Engineer: The target is a DUF5063 domain-containing protein from Actinomycetota: MTTDDTTRDDAVPDDVATDSDSDTTAIEDGSAAADELSSLADLTAQEASAFLTAITEVASGNSPDTAIPLLTLALSQILVAGARLGAIQDVVLLERYEADPGPDDDPDPLRDGLANLLTGIDDYVYVVDPVTSPERVGGSITNDLADIALALTHGLKHYANGRTVEALWWWQFSYLSSWGDRALASMRALHSILSHLRLDADDERVAEAEFDALHP

The starting minibinder is: RNLTYNERRLADMLRDLLREKLGDDPEETDYLLSLIDGDHNPYFTIDEKIVAYLYEYFPDDIRDLIRRFKR

Folding the sequences together gives this model.
Amino acid sequence: MTTDDTTRDDAVPDDVATDSDSDTTAIEDGSAAADELSSLADLTAQEASAFLTAITEVASGNSPDTAIPLLTLALSQILVAGARLGAIQDVVLLERYEADPGPDDDPDPLRDGLANLLTGIDDYVYVVDPVTSPERVGGSITNDLADIALALTHGLKHYANGRTVEALWWWQFSYLSSWGDRALASMRALHSILSHLRLDADDERVAEAEFDALHP
Amino acid sequence: RNLTYNERRLADMLRDLLREKLGDDPEETDYLLSLIDGDHNPYFTIDEKIVAYLYEYFPDDIRDLIRRFKR
Repeated sequence: MTTDDTTRDDAVPDDVATDSDSDTTAIEDGSAAADELSSLADLTAQEASAFLTAITEVASGNSPDTAIPLLTLALSQILVAGARLGAIQDVVLLERYEADPGPDDDPDPLRDGLANLLTGIDDYVYVVDPVTSPERVGGSITNDLADIALALTHGLKHYANGRTVEALWWWQFSYLSSWGDRALASMRALHSILSHLRLDADDERVAEAEFDALHP
Repeated sequence: RNLTYNERRLADMLRDLLREKLGDDPEETDYLLSLIDGDHNPYFTIDEKIVAYLYEYFPDDIRDLIRRFKR
């Protein structure tokens, strides 16, 4: 009885914890549900802020050699946040939904910086029909990143104003309806670019390295 | 335009609802339709304003639309 002697009483009925915890569980369930939403909003706000910081830093042009890996990482991290939002129960809006006041910040500096960085590799085409339809849509990594940034910023404005449920509802809804798709499409395109940079791309850098290794 | 499959589907559902509910108020209908114009601006911020309007004036209809969309 030593293994379950102190922490578990095998004579303890399976319903003892349930009976003594029924009243506590009901109160803690209500409080726990509110705490879980608040914790999720805090985590999502941190993830949204980190994404915005990361793509703004890339757009500054200060680290062009790491831009593609950094954009790939930023999208990967925000896709985890989105998948978490998509995995929970629907966030239920209150009777009213208060729209965010006023226009958003100007996205043009971010968009211009990313477009300059991605010149020549910004455009992509992808098939969005999961049932093998030949329909293809065009897209832009720069526009996707800017669109994701605006959507995340919108939720952050709700969060900063203490509207936690509205922030979570907006992030969940916008992930499922728009920026989740855009993040996945841009991620696919960025991975192709990254693979070209790192693997069997036939470019001068790879050919030069092979030549140098053969002629020390 | 550069709308994803889900953005197009949502925009179509919202346009149909707005035309059904507001067909005889052309100024307000034109404004609200402009918020979901894919050529104009398909951002969530624009969709939020139309969703907020529908939650205020047609809450059962927008809740039904969202439930059908997320299905």

Analyst: Every structure and outcome here is a model's prediction rather than an experimental measurement.

Engineer: The first round makes Tyr55→Arg, Glu56→Arg and Lys70→Phe in the binder. Tyr55 rests on target Leu93 and Tyr97, Glu56 pairs with target Arg96, and Lys70 pairs with target Asp90 while touching Leu176. Should this variant bind worse than the start?

Analyst: Yes, it is predicted to bind far worse, so the start remains the current lead. No reliable pose emerges. Losing the salt bridges may contribute, but the substitutions cannot be judged separately.

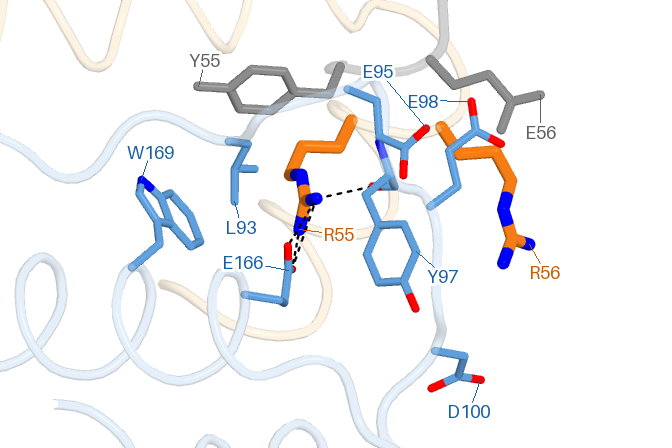
Tyr55→Arg and Glu56→Arg near target Leu93, Tyr97 and Glu166, with old side chains gray, new ones orange and target residues blue. Only one of the repeated predictions is pictured each time, with dashes for its possible hydrogen bonds; some don't hold up in repeat predictions, and the text doesn't count them.

Engineer: Next come Glu48→Leu, Tyr55→Ile and Ile66→Tyr. Glu48 hydrogen-bonds to target Tyr97, His154, His158 and the Asp100 backbone, Tyr55 lies against target Leu93 and Tyr97, and Ile66 meets target Trp169. Does this favour binding or disfavour it?

Analyst: It strongly disfavours predicted binding, and the binder's placement becomes uncertain. Leucine cannot make glutamate's side-chain hydrogen bonds, which is one possible cause.

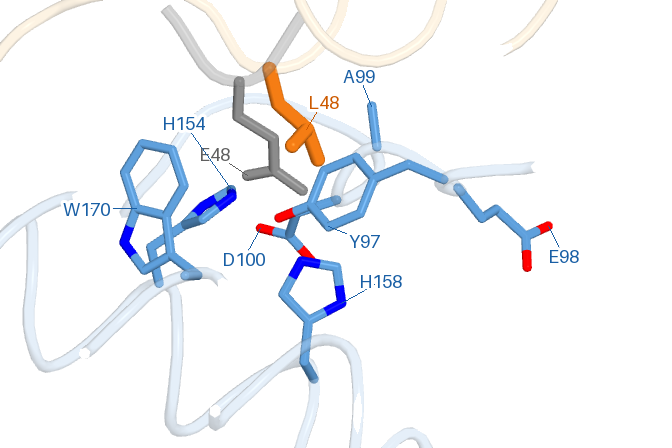
Glu48→Leu, overlaid on the earlier pose, near target Tyr97, His154 and His158.

Engineer: Leu3→Ala, Asp47→Glu and Tyr55→Lys: keep or toss? Leu3 grazes target Arg182, Asp47 has no lasting partner, and Tyr55 sits on target Leu93 and Tyr97.

Analyst: Toss; modelled binding worsens greatly, with no dependable pose. Tyr55 has the most contact to lose, so lysine may be a poor substitute there.

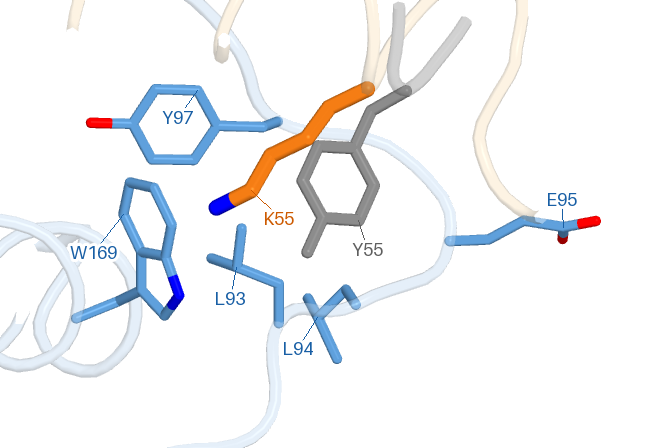
Tyr55→Lys, overlaid on the earlier pose, near target Leu93, Tyr97 and Trp169.

Engineer: If the binder carried Tyr5→Arg and Thr45→Ala, would binding get stronger? Tyr5 touches target Val128, while Thr45 brushes target His154 and Trp170.

Analyst: Yes, it is predicted to strengthen, and this becomes the current lead. Arg5 keeps the contact with target Val128 and adds a salt bridge to Asp129, while Ala45 just reaches target Leu150. The new charge pair is a plausible reason, though Ala45 may contribute.

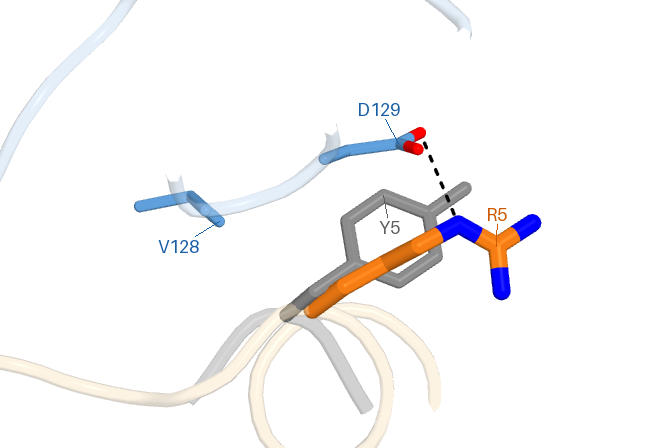
Tyr5→Arg beside target Val128 and Asp129.

Engineer: Now Glu48→Arg with Tyr55→Arg. In the current lead, Glu48 bonds to target His158 and touches Trp170, but sits near the similarly charged Asp100. Tyr55 touches target Leu93. Should this variant bind worse?

Analyst: No, it is expected to bind better, and both substitutions carry forward. Arg48 pairs with target Asp104 and lies against His154 and Trp170. Arg55 pairs with target Glu166, bonds to the Glu95 backbone and touches Leu93 and Glu98. Positive charge seems to suit this acidic region. Arg55 also appears in the unsuccessful first round, so its companions evidently matter.

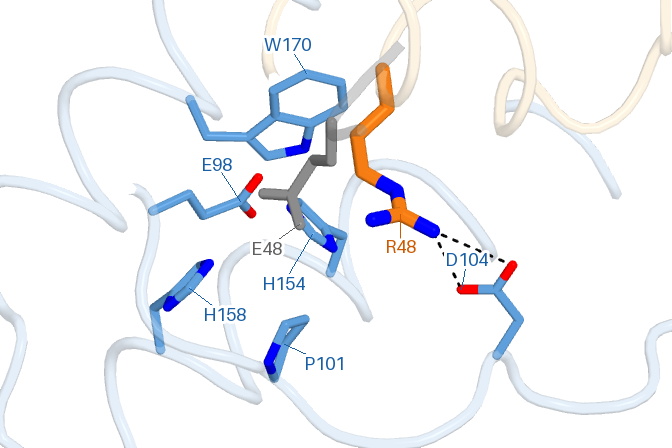
Glu48→Arg near target Asp104, His154 and Trp170.

Engineer: Do Pro42→Asn and Tyr43→Asn favour binding or disfavour it? Pro42 skims target Asp147. Tyr43 nestles against target Pro107, Arg111, Ala146 and Leu150, with hydrogen bonds to Arg111 and, through its backbone, Asp147.

Analyst: Neither, the prediction suggests, so the current lead stays. Asn43 only grazes target Arg182, but Asn42 meets target Leu150 and binder Phe44 gains target Asp147. These new loop contacts may offset the lost ring.

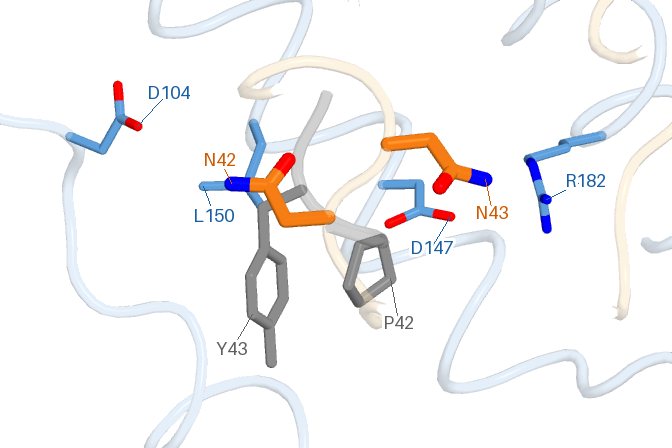
Tyr43→Asn and Pro42→Asn near target Asp147, Leu150 and Arg182, with the old binder overlaid on the new pose.

Engineer: Tyr43→Asn again, now with Phe44→His. Tyr43 has those same partners, and Phe44 sits against target Ala151, Trp170, Ser174 and Ser178. Keep or toss?

Analyst: Toss; predicted binding falls sharply, leaving no trustworthy pose. Since Asn43 is tolerated alongside Asn42, suspicion falls on the smaller, more polar His44, although Asn43 might instead depend on that neighbouring substitution.

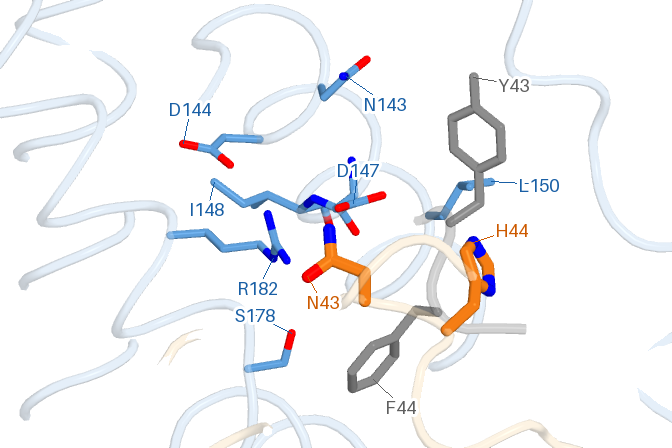
Tyr43→Asn and Phe44→His, overlaid on the earlier pose, near target Asp147, Leu150 and Ser178.

Engineer: Would Glu7→Met with Ile66→Leu strengthen binding? Glu7 forms a salt bridge with target Arg182, a hydrogen bond to Ser178 and a backbone bond with Ser177. Ile66 touches target Trp169 and Phe173.

Analyst: No, computed binding weakens greatly instead, and the pose is unresolved. Methionine cannot replace the salt bridge, and leucine's different branching may fit the aromatic rings less well.

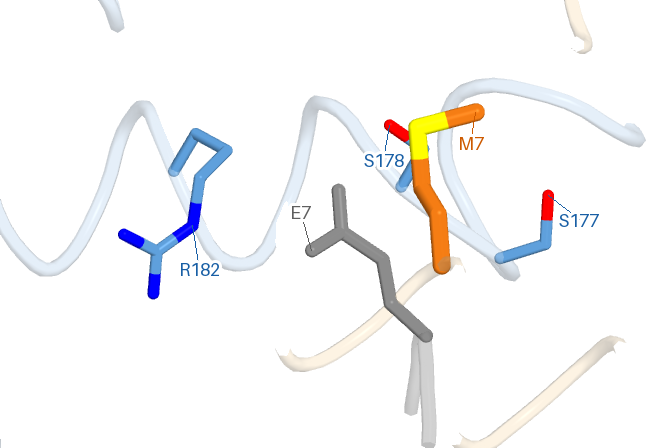
Glu7→Met beside target Ser177, Ser178 and Arg182.

Engineer: The next round pairs Glu7→Gly with Arg63→Met. Glu7 holds target Ser177, Ser178 and Arg182, while Arg63 has no consistent contact. Should we expect worse binding?

Analyst: Yes, far worse in the prediction, without a credible pose. Glycine removes the acidic side chain and tends to destabilise helices, and either effect could matter here.

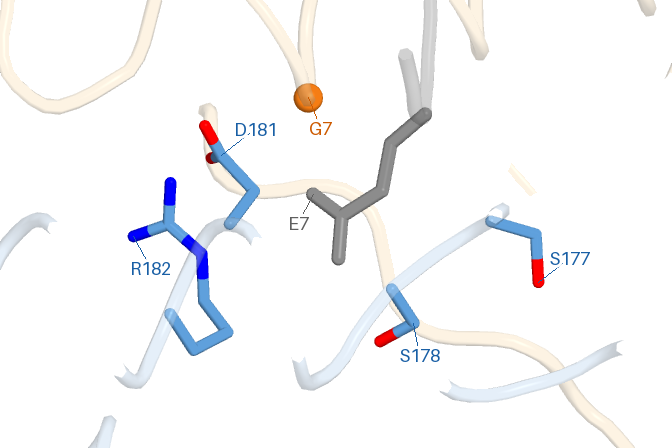
Glu7→Gly near target Ser177, Ser178, Asp181 and Arg182.

Engineer: What about Arg1→Tyr with Glu7→Gln? Arg1 pairs with target Asp147 but lies near the positive Arg182, which is Glu7's salt-bridge partner. Is that favourable or unfavourable?

Analyst: Very unfavourable for modelled binding, and again the binder cannot be placed reliably. Glutamine keeps roughly glutamate's shape without its charge. Every Glu7 replacement fares badly, suggesting the charge matters, although each comes with another substitution.

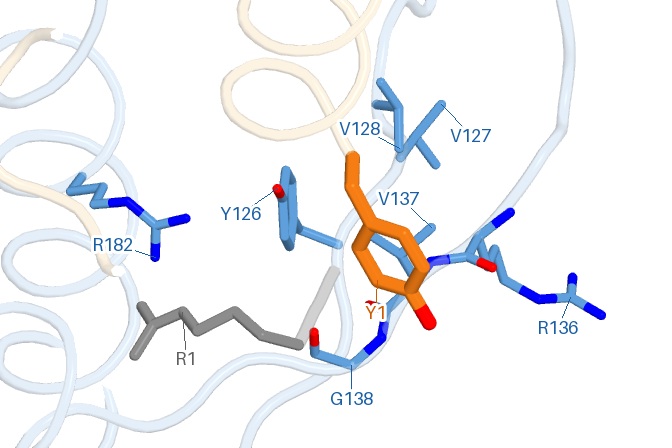
Arg1→Tyr, overlaid on the earlier pose, near target Tyr126, Val137 and Arg182.

Engineer: Arg8→Leu and Ile66→Thr: keep or toss? Arg8 pairs with target Glu135 and touches Val128, and Ile66 leans on target Trp169 and Phe173.

Analyst: Toss; expected binding is much poorer. Leu8 makes no lasting contact, and Thr66 retains only target Phe173. The lost charge pair and reduced hydrophobic contact probably outweigh gains elsewhere, including a salt bridge from binder Lys70 to target Asp90.

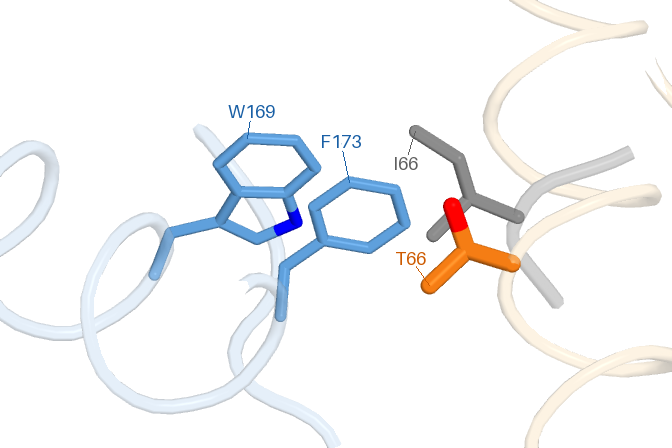
Ile66→Thr beside target Trp169 and Phe173.

Engineer: Would binding strengthen with Arg55→Met and Lys70→Arg? Arg55 engages target Leu93, Glu95, Glu98 and Glu166. Lys70 lies along target Asp90, Phe173 and Leu176 and bonds to Gln172.

Analyst: No, it is predicted to weaken. Met55 touches target Leu93 and Tyr97 but loses the Glu166 salt bridge and Glu95 backbone bond. Arg70 pairs with target Asp90 and keeps Gln172, yet leaves Phe173 and Leu176. Either trade could be responsible.

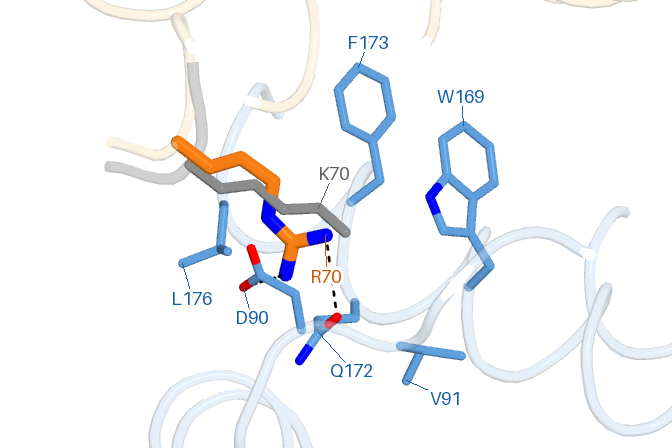
Lys70→Arg near target Asp90, Gln172, Phe173 and Leu176.

Engineer: Next are Phe44→Thr and Pro59→Gln. Phe44 fits against target Ala151, Trp170, Ser174 and Ser178, and Pro59 touches target Arg96. Should this bind worse than the current lead?

Analyst: Yes, the prediction is far worse, with no settled pose. Together with the His44 variant, this suggests position 44 needs a large nonpolar ring, though losing Pro59 may also hurt.

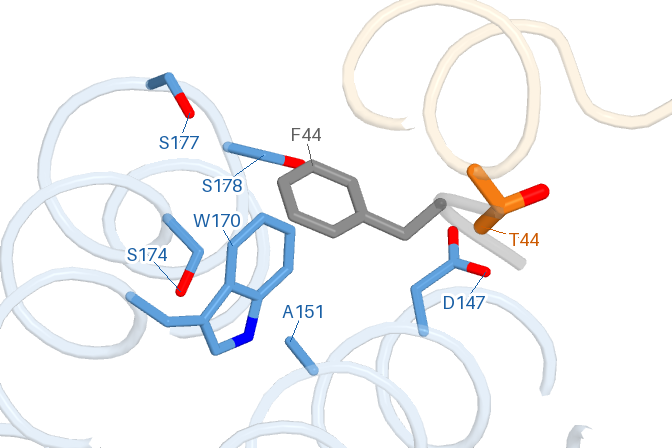
Phe44→Thr, overlaid on the earlier pose, near target Ala151, Trp170 and Ser174.

Engineer: Do Asn2→Glu, His40→Asp and Ile46→Asn favour binding or disfavour it? Asn2 touches target Val137 and hydrogen-bonds with Gly138 and Arg182. The other two have no regular target partner.

Analyst: They favour predicted binding, and all three enter the current lead. Glu2 makes the same contacts as before, while Asp40 and Asn46 gain none, so the contacts do not explain the improvement.

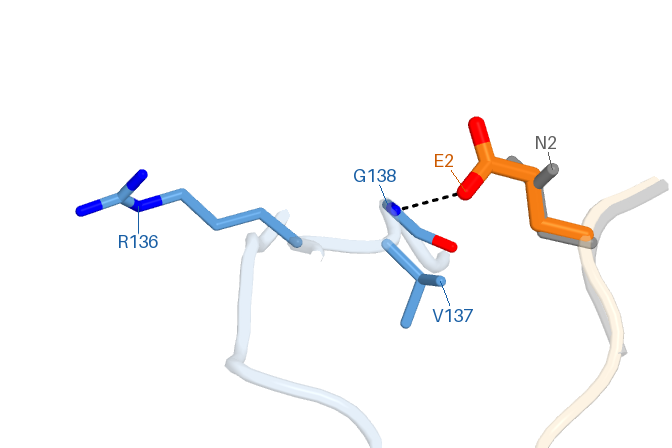
Asn2→Glu beside target Arg136, Val137 and Gly138.

Engineer: Asp40→Asn, Glu56→Gln and Lys70→Phe: keep or toss? Asp40 has no stable contact, Glu56 now touches target Tyr97, and Lys70 meets target Asp90, Phe173 and Leu176 while bonding to Gln172.

Analyst: Toss; computed binding worsens. Asn40 stays unengaged and Gln56 keeps target Tyr97. Phe70 preserves the packing but cannot bond to target Gln172, and binder Phe69 loses target Phe173. Those losses may account for the decline.

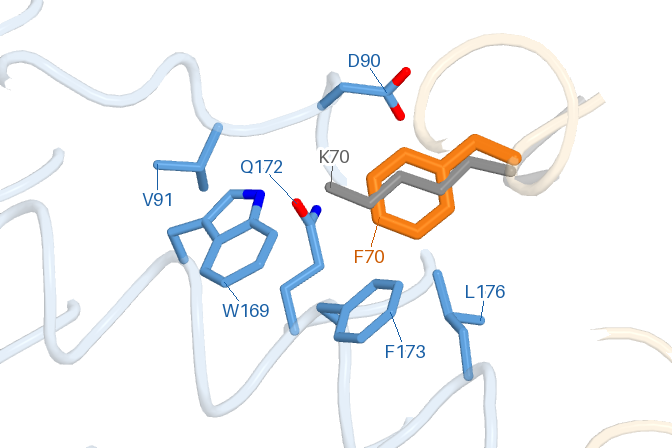
Lys70→Phe near target Asp90, Gln172, Phe173 and Leu176.

Engineer: Would binding get stronger if Lys70→Phe came with Asp30→Gln and Ile62→Phe? Lys70 starts with the same partners, and neither Asp30 nor Ile62 consistently reaches the target.

Analyst: No, it is modelled as much weaker. Phe62 reaches target Trp169 while binder Ile66 loses it. Phe70 keeps only target Phe173 and Leu176, and binder Phe69 again loses target Phe173. The added rings may disturb how this helix sits.

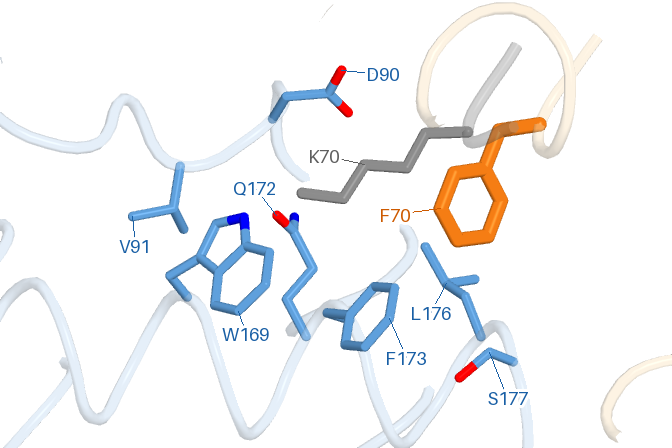
Lys70→Phe near target Trp169, Phe173, Leu176 and Ser177.

Engineer: Now Ile62→Phe comes with Ala52→Gln. Ile62 lacks a steady partner, and Ala52 lightly touches target Glu98. Should this variant bind worse?

Analyst: Yes, it is predicted to be worse than the current lead. Phe62 again meets target Trp169, and Gln52 only brushes target Tyr97 and Glu98. The contacts offer no clear cause, though both Phe62 variants fall behind.

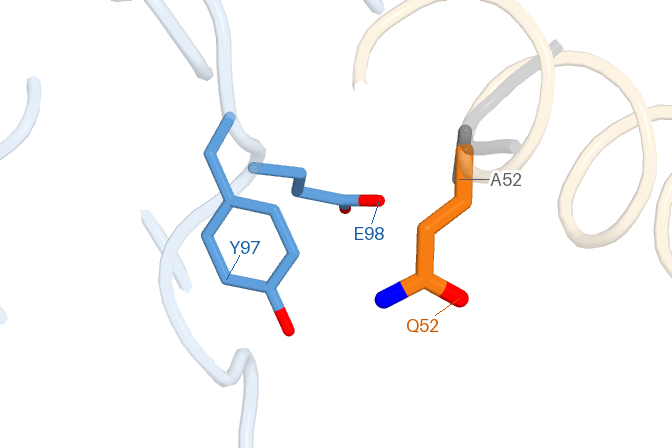
Ala52→Gln beside target Tyr97 and Glu98.

Engineer: Which design is best overall?

Analyst: The one carrying Asn2→Glu, Tyr5→Arg, His40→Asp, Thr45→Ala, Ile46→Asn, Glu48→Arg and Tyr55→Arg. It is predicted to bind far better than the start, with a confidently modelled interface. Its sequence is: RELTRNERRLADMLRDLLREKLGDDPEETDYLLSLIDGDDNPYFANDRKIVAYLREYFPDDIRDLIRRFKR

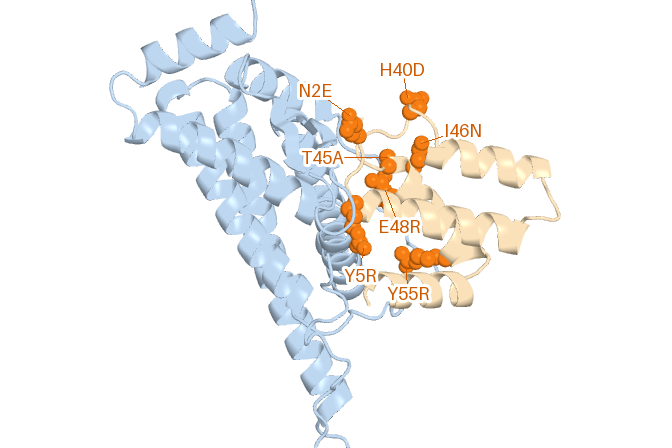
The whole final complex, with the target pale blue, the binder pale orange and side chains that differ from the start as orange spheres.

Engineer: So what does this target want from a binder?

Analyst: The predictions favour arginines facing its acidic residues: binder positions 5, 8, 48 and 55 pair with target Asp129, Glu135, Asp104 and Glu166, respectively. The charge match is local, since position 7 appears to need glutamate opposite target Arg182 and Ser178.

They also favour hydrophobic side chains against the target's aromatic patch. Binder Phe44 meets target Trp170, binder Ile66 spans target Trp169 and Phe173, and binder Leu10, Val51 and Phe69 gather around that same Phe173. At position 70, lysine offers both a long chain for packing and a hydrogen bond to target Gln172. Binder Tyr43 seems replaceable, at least alongside Asn42.

The predictions argue against removing the charge at binder positions 7 or 8, putting smaller polar residues at 44 or 66, replacing Arg55 with methionine, and adding phenylalanine at 62 or 70. Because every round combines substitutions, each of these preferences remains an inference.